# Fitting a minibinder to a response regulator receiver domain

A surface that mixes nonpolar side chains, charges of both signs and exposed backbone poses a chemical problem: a binder must cover the greasy parts while compensating polar groups for the water they lose. Here that surface belonged to a response regulator receiver domain-containing protein from Algoriphagus, and its partner was a helical minibinder of 83 residues. All structures and binding outcomes were computed, not measured.

Target sequence: MNALIIDDEVDLCSLLSIQLRSMGVPNEFVNTIREAKVKFRENNYEIIFLDLNLTDGSGFEMLDFIKGYPKNQKVIVISAYDSERKKVIEQGADFFLPKPFTKKKVAEILDSI

Starting binder: SMTGDEREELRLQLRITARTFRPSDEPSARRLADIAEAYLRGNLDDDQVRAQFQAGLADARRVYGRLPASVRRAYEDFEAAVQ

Binder helix 1 lay against the target's helical surface around Asp11 and Leu15, while helix 4 met the stretch from Pro98 to Thr102. Each trial made one change to the parent sequence, meaning the best binder so far.

## 1. S70I

Ser70, on binder helix 4, grazed target Lys99 and Pro100. With S70I, the binder was predicted to bind about as before, and the parent sequence stood. Isoleucine skimmed the same residues, so its added nonpolar surface probably found little to cover.

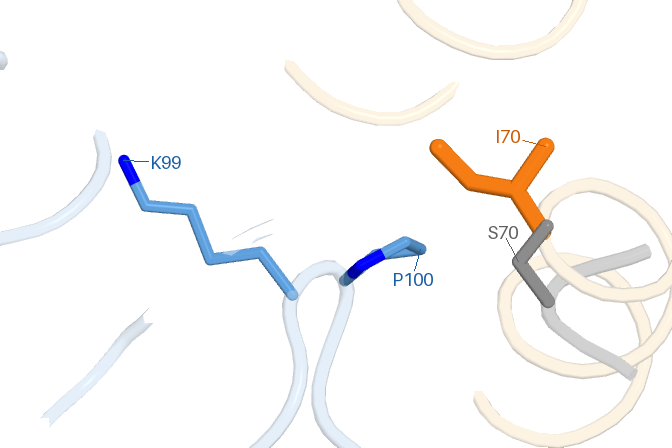
S70I is shown with the old side chain in gray, the new one in orange, and target Lys99 and Pro100 in blue. Only one of the repeated predictions is pictured each time, with dashes for its possible hydrogen bonds; a bond that most other predictions lack is treated as absent in the text.

## 2. D77Q

Asp77, also on helix 4, rested against target Thr102. The model indicated that D77Q greatly strengthened the interface, and the change was carried forward.

Gln77 lightly touched target Pro100, Phe101 and Thr102, while binder Arg73 gained contact with Pro100 and binder Phe21 lost it. These modest shifts did not fully explain so large a gain. Plausibly, a longer, uncharged side chain reached this loop more easily and cost less to withdraw from water than a carboxylate.

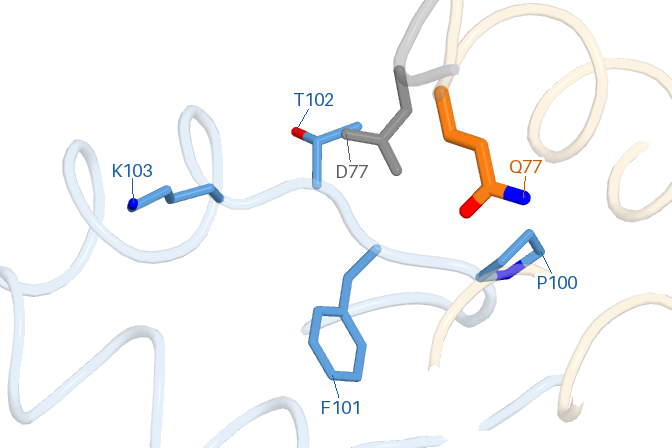
D77Q is shown beside target Pro100, Phe101, Thr102 and Lys103.

## 3. R19D

Arg19, on binder helix 1, formed salt bridges with target Glu9 and Asp11. In the prediction, R19D appeared to impair binding severely, and it was discarded. Asp19 lost those bridges and put a negative charge near target Asp11, making repulsion a likely cause.

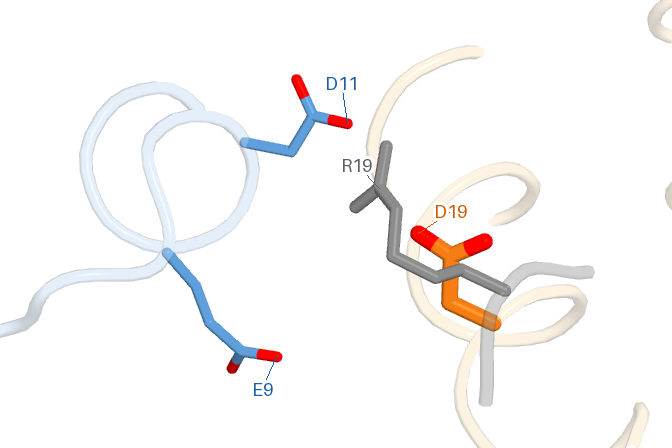
R19D is shown with target Glu9 and Asp11.

## 4. A29V

Ala29, on binder helix 2, had no consistent contact with the target. The modelled interface after A29V was plausibly more stable, and the change joined the parent sequence.

Val29 also stayed off the target. Elsewhere, binder Arg73 gained a hydrogen bond to the backbone of target Ala80, and binder Gln77 settled against target Phe101 and bonded to its backbone. Binder Ile16 lost contact with target Leu12. The larger side chain may have acted indirectly, by adjusting how the helices sat together.

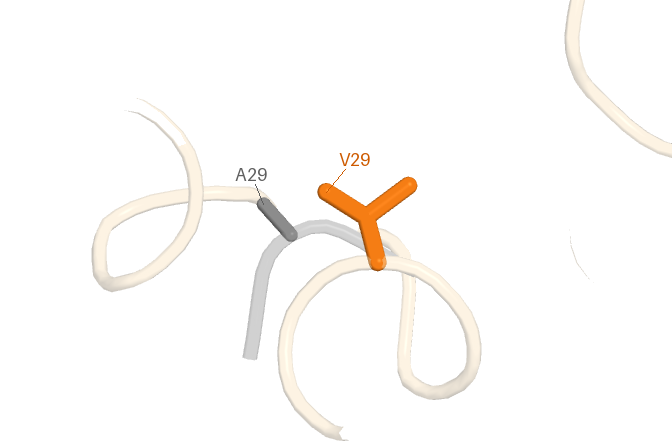
A29V is shown with the old binder laid onto the new pose and no target residue near enough to draw.

## 5. A80E

The binder's own Ala80, on helix 4, only brushed target Thr102. The model estimated that A80E boosted binding, and it was kept.

Glu80 lay against target Thr102 and Lys103 and hydrogen-bonded to the backbone of Lys103 and Lys104. These lysines begin a helix, where free backbone NH groups welcome a carboxylate, which probably explained the gain. Binder Asp5 also gained a salt bridge with target Arg21, and binder Glu9 a hydrogen bond to target Gln19.

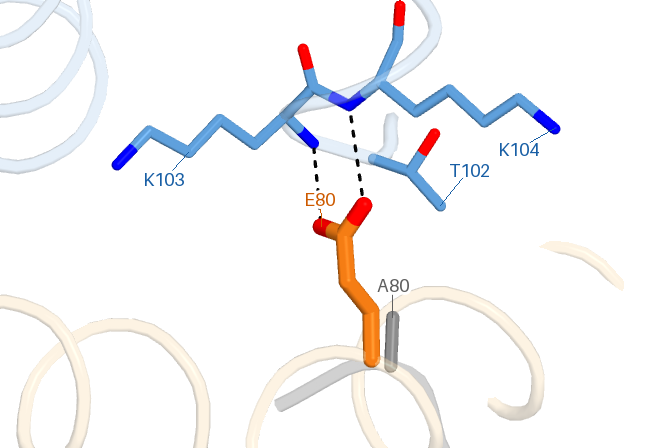
A80E is shown beside target Thr102, Lys103 and Lys104.

## 6. F53G

Phe53, on binder helix 3, made no lasting target contact. The predicted effect of F53G was a tighter hold, so it entered the parent sequence. Gly53 made no lasting contact either, leaving the gain unexplained. Glycine usually destabilizes helices, so this result offered no general rule.

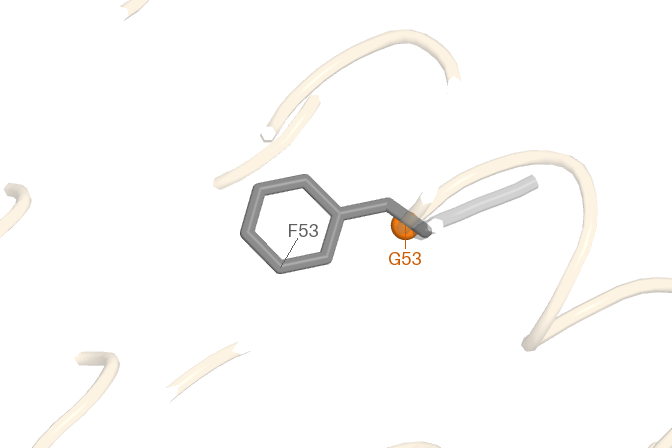
F53G is shown with no target residue close enough to draw.

## 7. S70T

Binder Ser70 now lightly touched only target Pro100. With S70T, the binder was expected to bind much as before, and serine stayed. Threonine brushed target Ala80, Lys99 and Pro100, apparently too lightly to matter.

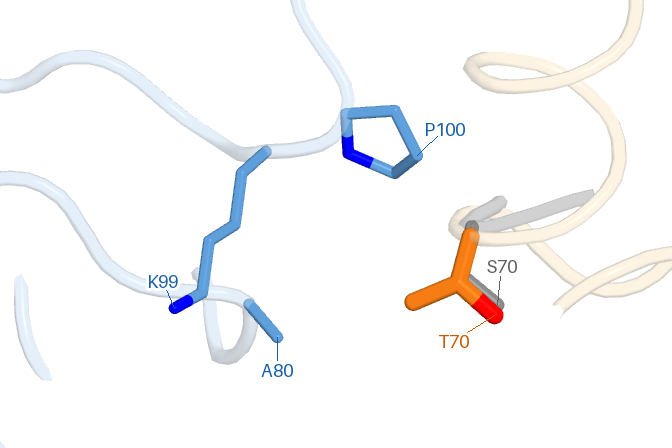
S70T is shown with target Ala80, Lys99 and Pro100.

## 8. R19K

Binder Arg19 now formed a salt bridge with target Asp11 alone. According to the model, R19K left the interface about as strong, and it was not adopted. Lysine kept the bridge, suggesting that arginine's particular shape was unnecessary.

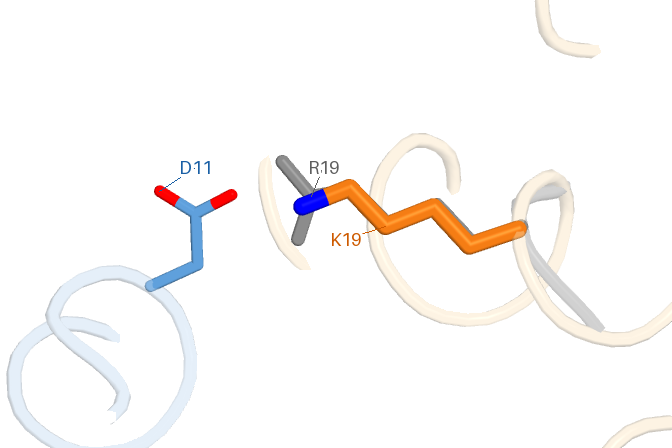
R19K is shown beside target Asp11.

## 9. Q77M

Binder Gln77 rested on target Phe101 and hydrogen-bonded to its backbone. The computed interface after Q77M was plausibly as stable as before, so glutamine remained.

Methionine gave up that bond but nestled against target Leu15, Pro100 and Phe101. Binder Glu9 lost its packing against target Gln19, and binder Arg73 its bond to target Ala80. Nonpolar contact may have offset these losses. Both glutamine and methionine are longer than aspartate and uncharged, which perhaps mattered more than any particular bond.

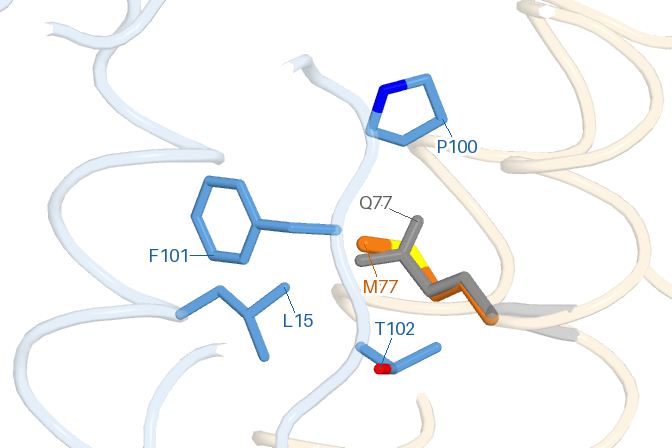
Q77M is shown among target Leu15, Pro100, Phe101 and Thr102.

## 10. I16Y

Ile16, on binder helix 1, sat against target Asp11 and Leu15. I16Y appeared to impair predicted binding and was dropped.

Tyrosine hydrogen-bonded to target Glu9 and touched target Leu12, leaving isoleucine's partners behind. Binder Glu9 also lost contact with target Leu15, and binder Arg73 its bond to target Ala80. The new hydrogen bond probably could not repay the poorer coverage of Leu15.

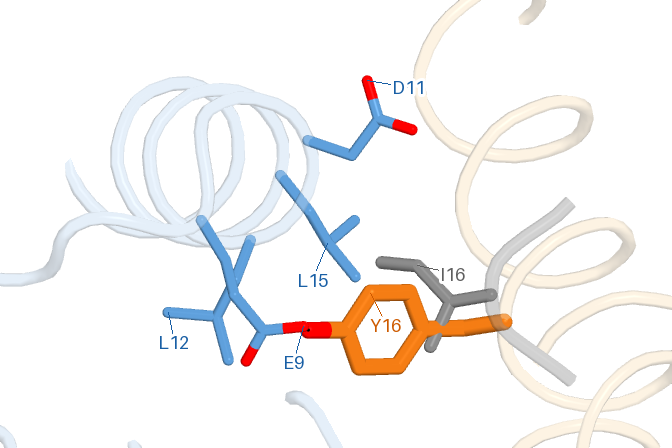
I16Y is shown with target Glu9, Asp11, Leu12 and Leu15.

## 11. L12W

The binder's Leu12, on helix 1, fitted against target Asp11, Ser14 and Leu15. The model estimated that L12W diminished binding, and leucine was retained.

Tryptophan touched the same residues, but its neighbours suffered. Binder Asp5 and Arg15 lost their salt bridges to target Arg21 and Asp11, respectively, and binder Glu9 came away from target Leu15. The bulky ring may have kept helix 1 from seating closely.

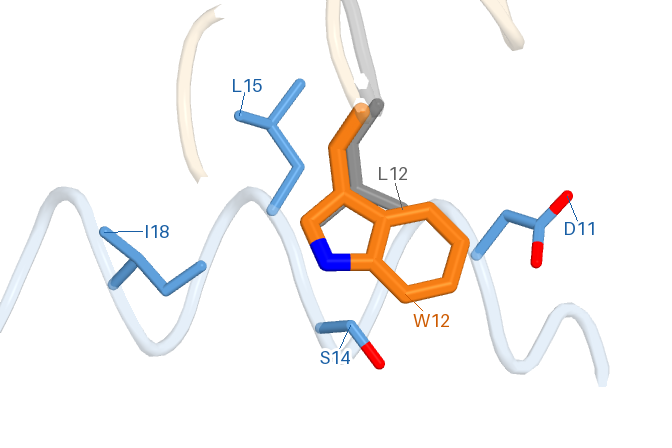
L12W is shown against target Asp11, Ser14, Leu15 and Ile18.

## 12. S70W

Binder Ser70 still just reached target Pro100. After S70W, the predicted hold was neither tighter nor looser, and the parent sequence stood. Even tryptophan merely grazed target Lys99 and Pro100, suggesting a roomy position at the rim of the interface.

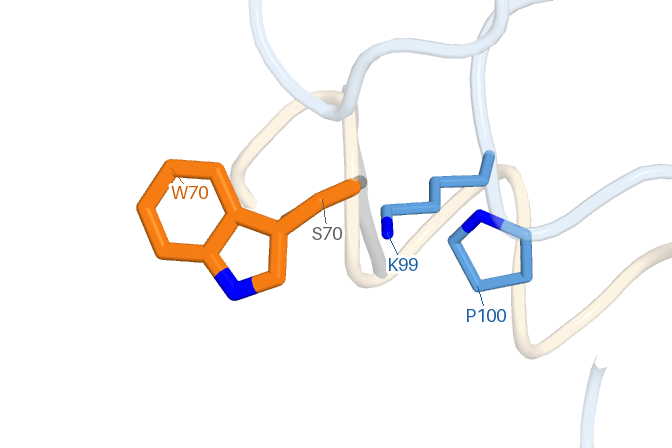
S70W is shown beside target Lys99 and Pro100.

## 13. D5E

Asp5, early in binder helix 1, formed a salt bridge with target Arg21. With D5E, the binder was predicted to bind about as avidly, so aspartate stayed. Glutamate preserved the bridge and reached target Ile18, while binder Glu9 lost its packing against target Gln19. Either acid seemed adequate for pairing with the flexible arginine.

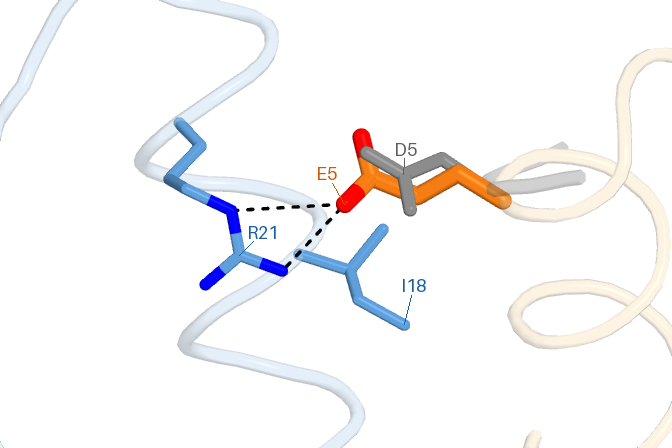
D5E is shown with target Ile18 and Arg21.

## 14. R19H

Binder Arg19 remained paired with target Asp11. The model indicated that R19H left the interface's strength essentially intact, and it was not carried forward. Histidine, usually uncharged, made no consistent target contact. The salt bridge therefore seemed dispensable, and aspartate's earlier penalty more likely reflected repulsion than lost attraction.

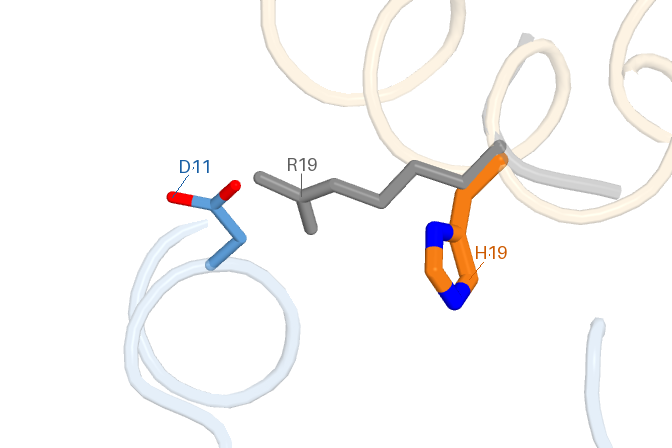
R19H is shown with target Asp11.

## 15. I16E

Binder Ile16 still covered target Asp11 and Leu15. The modelled interface after I16E was plausibly less stable, and the change was rejected.

Glutamate touched target Pro100 instead, and binder Arg73 lost its bond to target Ala80. Like tyrosine, glutamate abandoned Leu15, suggesting lost nonpolar packing as the shared cause. Its charge may also have been unwelcome near target Asp11.

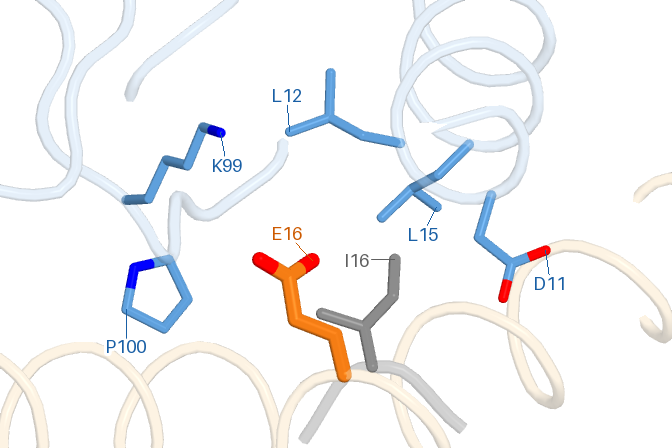
I16E is shown among target Asp11, Leu12, Leu15, Lys99 and Pro100.

## 16. Q13Y

Gln13, on binder helix 1, leaned on target Leu15. In the prediction, Q13Y appeared to impair binding, so glutamine was kept.

Tyrosine maintained that contact and added hydrogen bonds to target Gln19 and the backbone of target Lys103. Binder Glu9 lost its packing against Gln19, but that had also happened in neutral trials, so the contacts did not explain the decline.

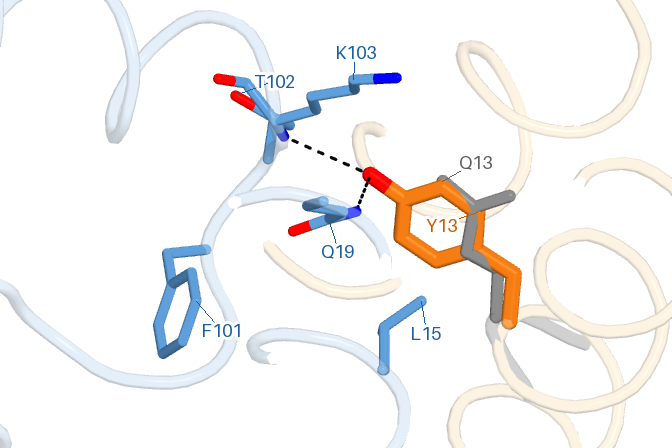
Q13Y is shown with target Leu15, Gln19, Phe101, Thr102 and Lys103.

## The resulting design

The best design combined D77Q, A29V, A80E and F53G. It was predicted to bind far better than the starting binder, with a confidently modelled interface.

Final binder: SMTGDEREELRLQLRITARTFRPSDEPSVRRLADIAEAYLRGNLDDDQVRAQGQAGLADARRVYGRLPASVRRAYEQFEEAVQ

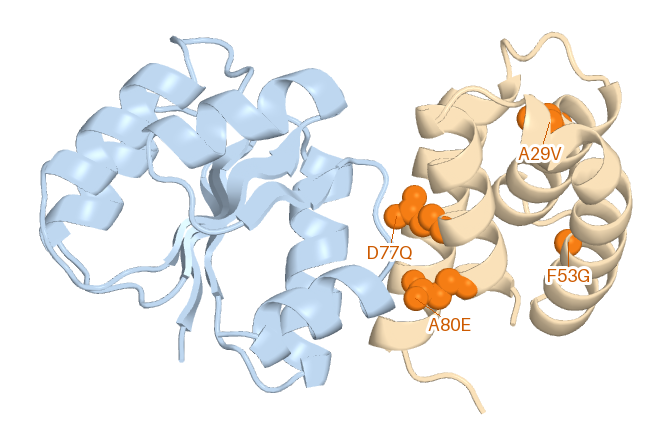
The final complex is shown with the target in pale blue, the binder in pale orange, and side chains that differ from the start as orange spheres.

## What this target wanted from a binder

On binder helix 1, the predictions favored medium-sized aliphatic side chains, Leu12 and Ile16, with Gln13 alongside, all against target Leu15. Polar pairs surrounded them: an acid at binder position 5 met target Arg21, binder Glu9 met target Gln19 and Lys103, and binder Arg15 met target Asp11.

On helix 4, they favored a long, uncharged residue at position 77 against target Phe101, and glutamate at position 80 for the backbone of target Lys103 and Lys104. Binder Arg73 lay along target Pro98 to Pro100 and paired with Asp82, although it was never varied, nor were binder Glu9 and Arg15. Position 70 tolerated every replacement tried, while the benefits of binder Val29 and Gly53 may have been specific to this scaffold.

The predictions disfavored large aromatic replacements at binder positions 12, 13 and 16, glutamate at 16, and aspartate at 77. Position 19 accepted arginine, lysine or histidine, but aspartate there, beside target Asp11, was strongly disfavored.